Q: What is the target, and what is its site like?

A: It is a DUF1642 domain-containing protein, or one domain of it. The site combines strands, loops and a helix, with aromatic and aliphatic side chains among polar and charged ones.

Q: Here is the target sequence: MTKEMKRPISNITQDSIKPLLSNAVEFYTNKNREAHKCIQERDEYINYLESKLSNAKPQLFYIDLPKVFGLSDSTFVSKVESGIISEFTKGKDYALKLTEQEIKSIDERYWQFAVPVEDGE

The starting design is a 93-residue minibinder: SSSKKRLKRIAKLEGEANKKKKLLKKNMHDKHMVKRKIKKKKKKVKKNKGKGGKVAALKAEINALISEAEQLGALNMRLVLEILDIFQEIAAQ

A model of the two together, with the target as the first chain:
Amino acid sequence: MTKEMKRPISNITQDSIKPLLSNAVEFYTNKNREAHKCIQERDEYINYLESKLSNAKPQLFYIDLPKVFGLSDSTFVSKVESGIISEFTKGKDYALKLTEQEIKSIDERYWQFAVPVEDGE
Amino acid sequence: SSSKKRLKRIAKLEGEANKKKKLLKKNMHDKHMVKRKIKKKKKKVKKNKGKGGKVAALKAEINALISEAEQLGALNMRLVLEILDIFQEIAAQ
Repeated sequence: MTKEMKRPISNITQDSIKPLLSNAVEFYTNKNREAHKCIQERDEYINYLESKLSNAKPQLFYIDLPKVFGLSDSTFVSKVESGIISEFTKGKDYALKLTEQEIKSIDERYWQFAVPVEDGE
Repeated sequence: SSSKKRLKRIAKLEGEANKKKKLLKKNMHDKHMVKRKIKKKKKKVKKNKGKGGKVAALKAEINALISEAEQLGALNMRLVLEILDIFQEIAAQ
């Protein structure tokens, strides 16, 4: 049995409140969508910048060993045929060109002997 | 006095550095000689092409010499750092 209901007569009804709440929900929904788009655009720009940084050419260095170690002038660190960095070579012809990070990964103390590779070398 | 003790310490450290420099020079010469032996044995491999047993023995000898050269190279890399450490200790006196 359904109860018989009389429609209330009121100055402020549920219908007048519903449009106000719906406008508020719509407003915050639009703001949230705008925030997500902004985040997405910033993320895309960050990915673009990271790609540019990974493609940048880092400064390269020779490891130039000083004569005071009993070595001849112009003694540089190079690699053997196997790829191990354990060779000393005279002059720059076969000397390794390494980044700062690569030199420090051998031993951080080798960084003291780093000499910049000049343009055209 | 403290000044005389520092001078004695510096002289001792200089002696240790000189010993390591001499060892570094000797090891570089020894590595050069090992590399010459490798080159000569590689020529023998070419001369004995088709003699499977002799070629296999020569290649085993070459691999052992390569390992010896790599060990000398690693020692030289360490000696450079040991000499550097001694120079830094002298400078700290």

How do they meet?

A: The binder's first helix touches target V68, F69, L71 and F88 and offers lysines to target E87. Its second helix lays M77, V80, L81, I83, L84 and F87 across a surface that includes target F69, F88, Y110 and F113.

All structures here, and all gains, losses and ties, are computed rather than measured. Each trial makes substitutions in the template, the best binder so far, and is compared with it.

Q: What does L81M+F87M do?

A: It is expected to hurt badly. In the template, L81 rests against target D107, R109 and Y110, and F87 against target V68 and F69. Methionine is greasy too, but more flexible. The variant has no reliable placement, so its contacts are unknown.

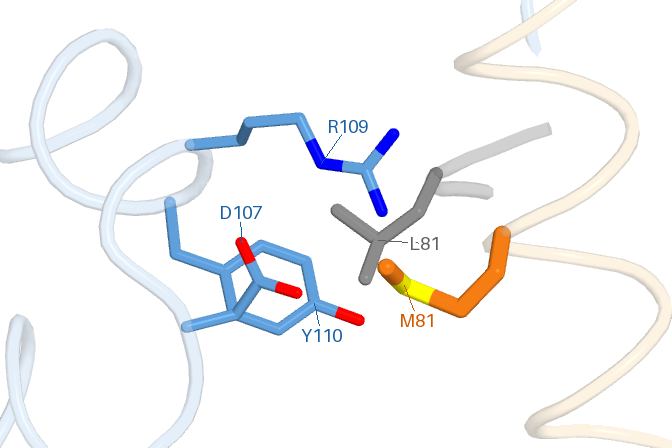
L81M beside target D107, R109 and Y110, with the old side chain gray, the new one orange and target residues blue. In every panel, a dashed line is a polar contact in that particular model; the description keeps to bonds found in a majority of the models.

Q: And L81D+F87V?

A: The modelled interaction gets much weaker, and the binder's position is uncertain. Aspartate could pair with target R109, but it also brings negative charge toward target D107, while valine has less reach than phenylalanine. Either may contribute.

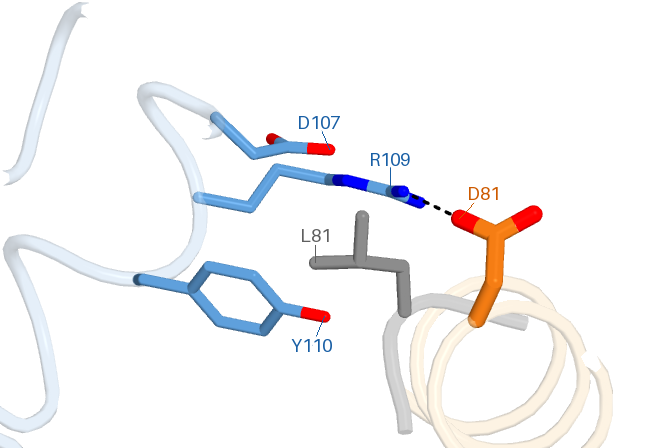
L81D with target D107, R109 and Y110.

Q: What about M77R+L81F?

A: This variant is far less likely to bind, by the model. The template's M77 nestles among target V77, S86, F88 and Y110. No dependable complex emerges, but a charge in that nonpolar niche and a bulky ring at 81 are both plausible burdens.

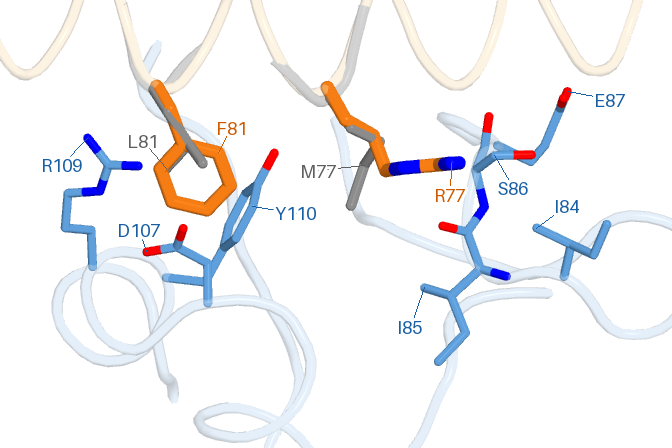
M77R+L81F laid onto the template's pose, near target I85, S86, R109 and Y110.

Q: How does M28A+N76Y fare?

A: It is predicted to impair binding severely. Binder M28 and N76 both lean on target F88, and M28 also reaches target L71. Shrinking one and enlarging the other may spoil that fit, though the new arrangement is unresolved.

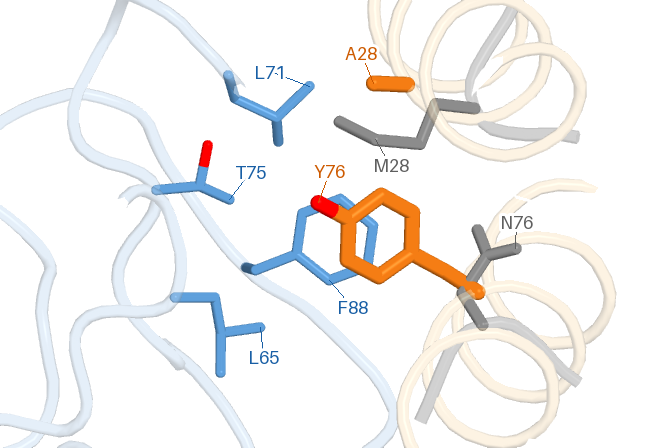
M28A+N76Y with target L65, L71, T75 and F88.

Q: What happens with L81M+Q88M?

A: The modelled interaction weakens sharply, with no trustworthy placement. Binder Q88 only grazes target Q112 in the template. Since L81M also appears in the first trial, suspicion falls on it, but it is never tested alone.

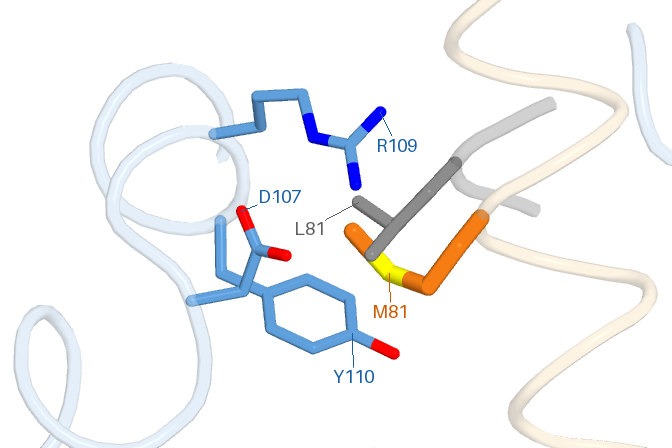
L81M next to target D107, R109 and Y110.

Q: And V80L+L81D?

A: The pair is expected to hurt greatly. Binder V80 sits among target L65, F69, F88 and Y110, where leucine may be too large, and aspartate again replaces the nonpolar L81. The model cannot settle on a complex to distinguish these explanations.

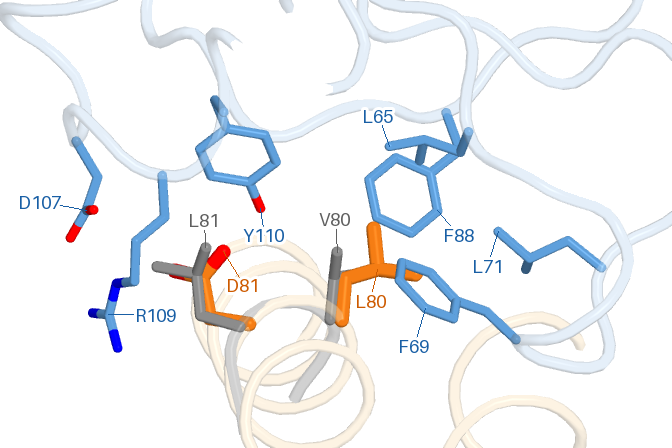
V80L+L81D laid onto the template's pose, with target L65, F69, F88, R109 and Y110.

Q: What does M28F+L81V give?

A: A binder much less likely to bind, by the model. F28 keeps target F88 but loses target L71, while V81 retains leucine's partners. Binder V80 also loses target L65, and binder L84 loses target R109 and Q112, suggesting a disturbed fit across the interface.

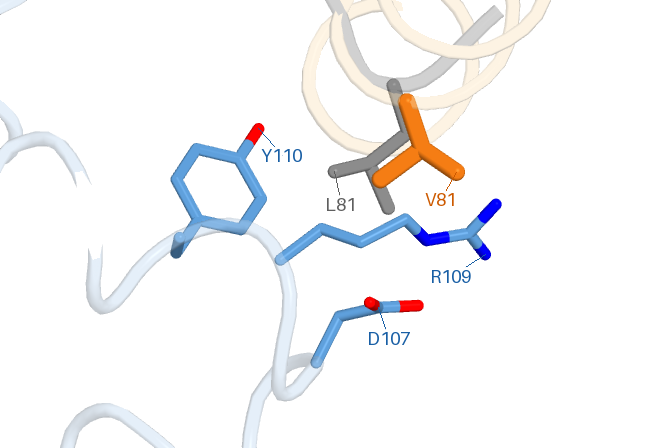
L81V against target D107, R109 and Y110.

Q: How about K31R+F87L?

A: Predicted binding is essentially unchanged, and the template stays. R31 keeps the salt bridge to target E87 and lies against that residue, but drops the hydrogen bond to target S86's backbone. L87 holds target V68 and loses target F69. Both may be tolerated, or their effects may cancel.

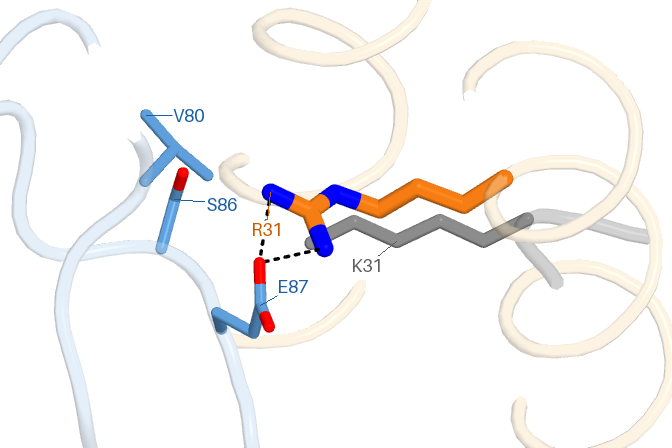
K31R with target V80, S86 and E87.

Q: What comes of K21A+L24V?

A: It is expected to help, and it becomes the template. A21 still touches target F69, though lysine's hydrogen bond to target V68's backbone is gone. V24 keeps target L71 and adds target F69, while binder V80 loses target Y110. Smaller side chains may let the first helix settle against this loop, but neither substitution can claim the credit.

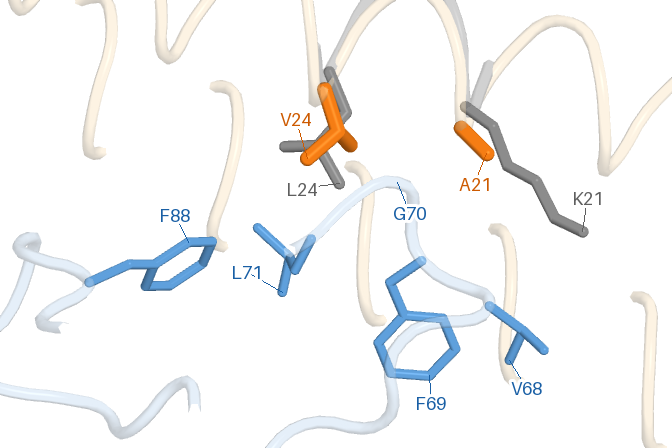
K21A+L24V beside target V68, F69, G70, L71 and F88.

Q: What about N76Y+Q88L?

A: The modelled interaction gets far weaker, and no convincing placement is found. In this template, binder N76 touches target F88, and binder Q88 hydrogen-bonds to target Q112. Leucine cannot make that bond, and tyrosine may crowd position 76, which would also fit the fourth trial.

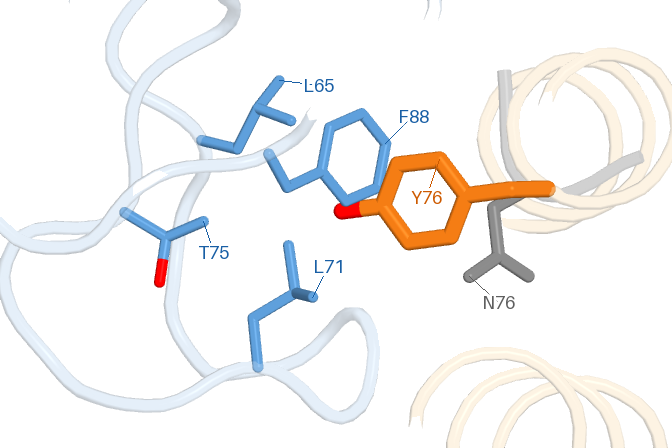
N76Y laid onto the template's pose, near target L65, L71, T75 and F88.

Q: And G73A+V80I?

A: This is predicted to impair binding heavily. A73 presses on target S86, which glycine merely brushes. I80 gains target Y110 but loses target L65, and binder M77 loses target V77. Even slight extra bulk may push the helix out of its seat.

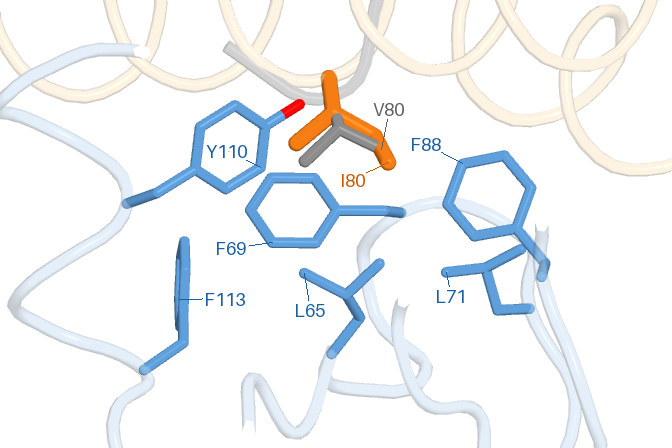
V80I among target L65, F69, L71, F88, Y110 and F113.

Q: How does M77A+L81I turn out?

A: It is expected to hurt, though less than the earlier losses. A77 keeps only target I85 from methionine's broad niche, and its backbone hydrogen bond to target Y110 disappears. I81 touches only target Y110, and binder E70 loses its hydrogen bond to target S82. New contacts from binder V80 and L84 apparently cannot compensate.

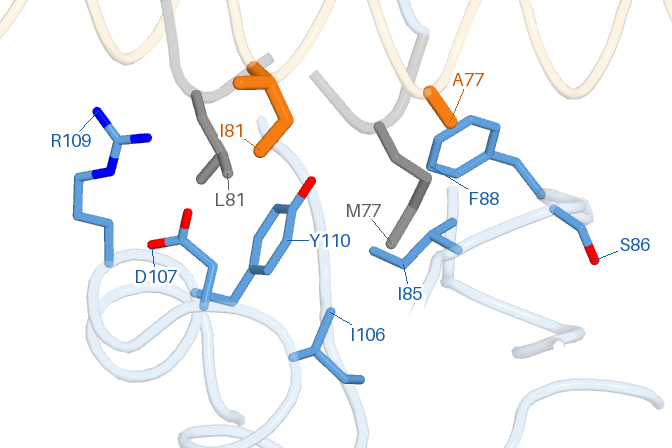
M77A+L81I with target I85, S86, F88, D107, R109 and Y110.

Q: What does K35E+L84P do?

A: It makes binding far less likely, by the model. E35 replaces a salt bridge to target E87 with a nearby like charge. P84 keeps target F113 and touches target F69, but loses target R109 and Q112. Proline also tends to break helices, so both substitutions are suspect.

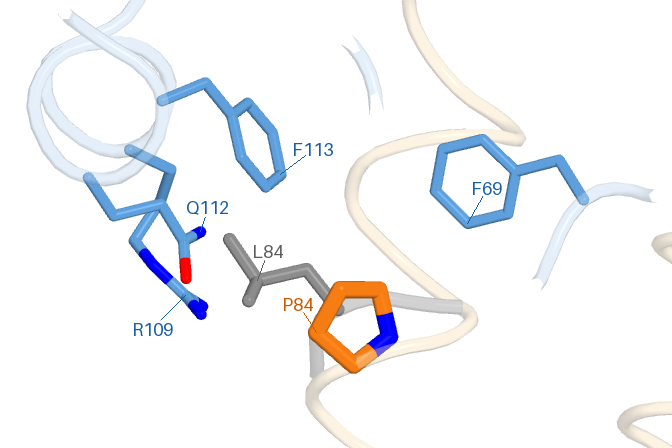
L84P near target F69, R109, Q112 and F113.

Q: And E70Q+G73A?

A: The modelled interaction becomes much weaker. Q70 lies against target I84 instead of hydrogen-bonding to target S82. A73 only skims target S86 here, yet binder M77 again loses target V77. The missing bond or the added methyl could be responsible.

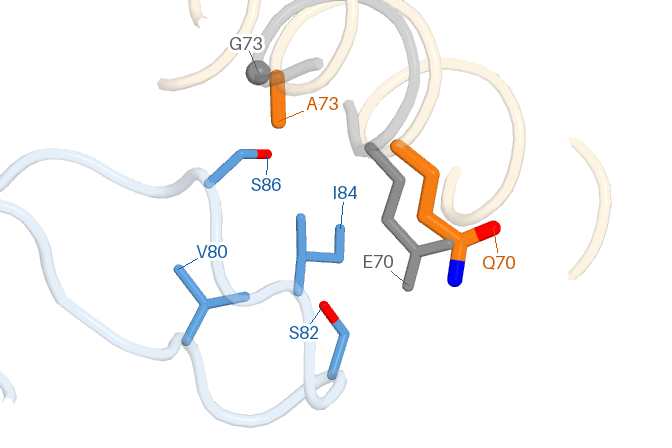
E70Q+G73A with target V80, S82, I84 and S86.

Q: What is the outcome of L81F+L84R?

A: It is expected to hurt considerably, and the complex is too uncertain to read. Both template leucines touch target R109. Arginine at 84 would bring like charges together, and phenylalanine may fit poorly at 81.

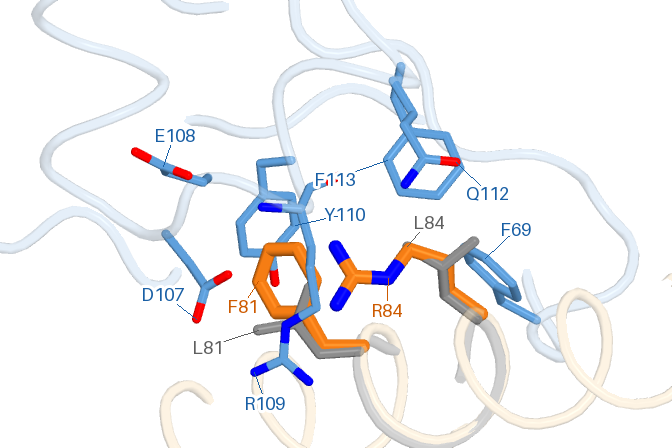
L81F+L84R laid onto the template's pose, near target D107, R109, Y110, Q112 and F113.

Q: How does A69R+I83L do?

A: It is predicted to improve binding, and both substitutions join the template. Binder A69 has no lasting contact, whereas R69 forms a salt bridge with target E87 as binder K35 gives up its own. L83 keeps isoleucine's contact with target F69, and binder V80 regains target Y110. Better charge pairing or a better-shaped leucine could explain the gain.

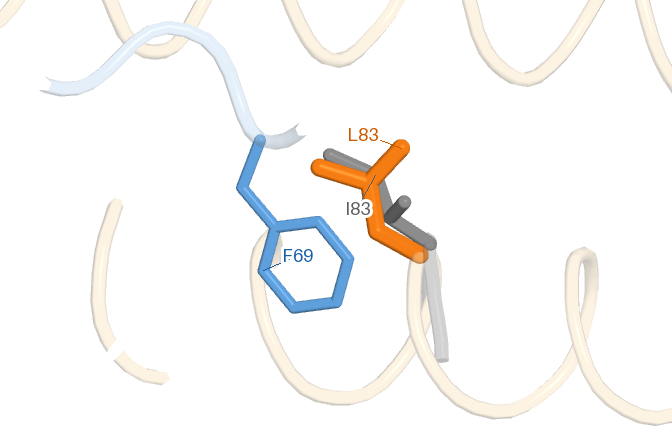
I83L against target F69.

Q: What about E70A+M77F?

A: Binding becomes much less likely, by the model. A70 cannot hydrogen-bond to target S82. F77 touches target I84 and I85 but gives up methionine's other partners, including the backbone bond to target Y110. The rigid ring may be unable to enter the niche that methionine fills.

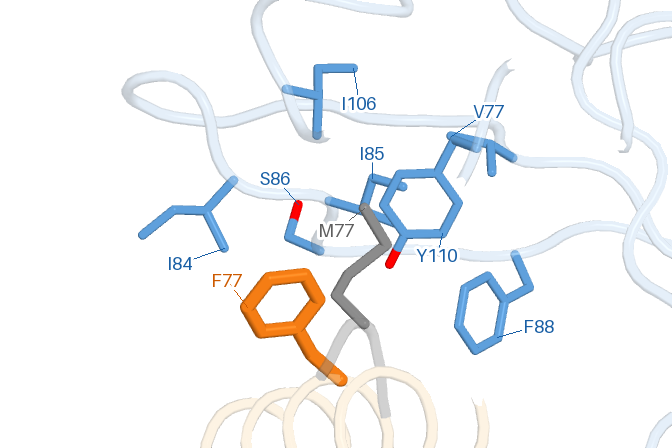
M77F with target V77, I84, I85, S86, F88 and Y110.

Q: And K31R+E70A?

A: The modelled interaction is far weaker. R31 preserves the salt bridge to target E87, while A70 loses target S82. K31R appears in an earlier neutral trial, so E70A is the likelier cause, although that trial uses a different template and partner substitution.

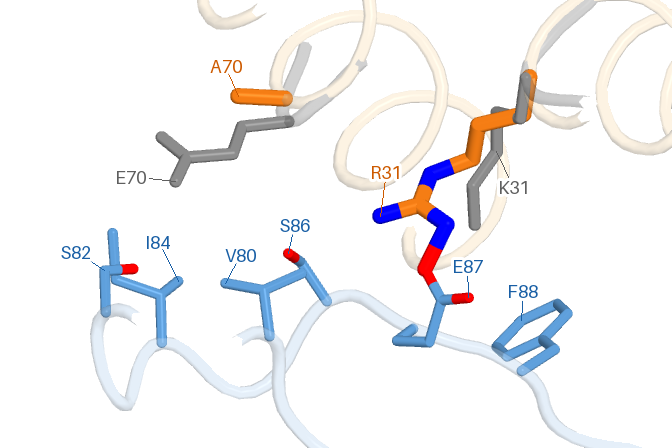
K31R+E70A near target S82, I84, S86 and E87.

Q: What does E70K+L81A bring?

A: It is predicted to impair binding greatly. K70 loses the bond to target S82 and finds no stable partner. A81 leaves target D107 and Y110 and scarcely reaches target R109. Binder K31's salt bridge also goes, suggesting a wider shift.

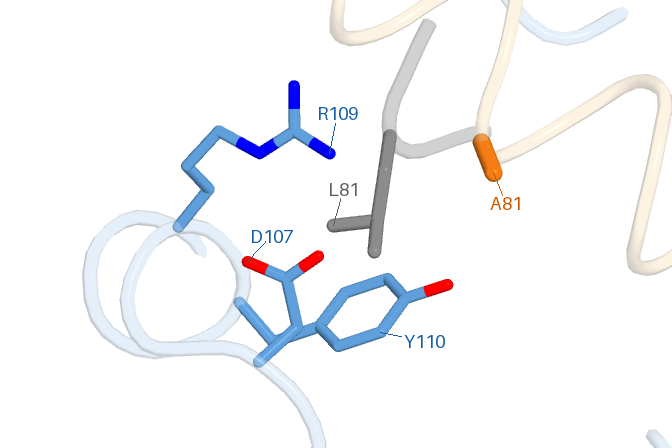
L81A with target D107, R109 and Y110.

Q: Which design is best overall?

A: The one carrying K21A+L24V+A69R+I83L. Its predicted binding is far better than the starting design's, and its interface is modelled with confidence.

Its sequence is: SSSKKRLKRIAKLEGEANKKAKLVKKNMHDKHMVKRKIKKKKKKVKKNKGKGGKVAALKAEINALISEREQLGALNMRLVLELLDIFQEIAAQ

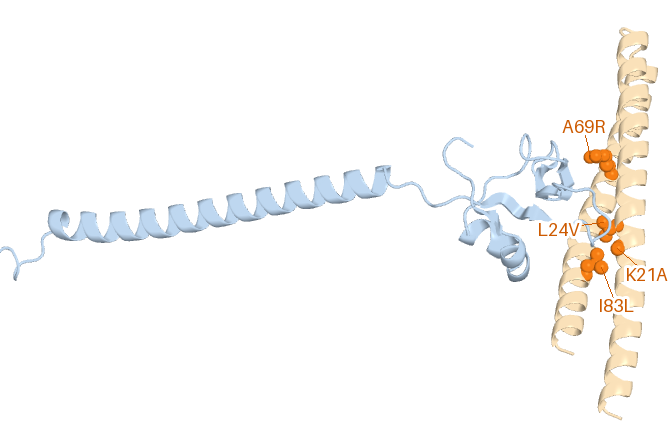
The final complex, with the target pale blue, the binder pale orange and side chains that differ from the start as orange spheres.

Q: What does this target want from a binder?

A: The predictions favor a closely fitted nonpolar core on the second helix. That means flexible M77 in the niche by target F88 and Y110, compact V80 among target L65, F69, F88 and Y110, and leucines at 81 and 84 against the target's helix. Binder L83 and F87 cover target F69, while small A21 and V24, along with M28, meet the target loop around F69 and L71.

Around that core, the predictions favor E70 hydrogen-bonding to target S82, positive side chains at 31 and 69 facing target E87, and D85 paired with target R109.

They disfavor variants with extra bulk at 73, 76 or 80, charge in the core, proline at 84, an acid facing target E87, or any tested replacement of M28, E70, M77 or L81. Because substitutions come in pairs, these preferences for individual positions remain inferences.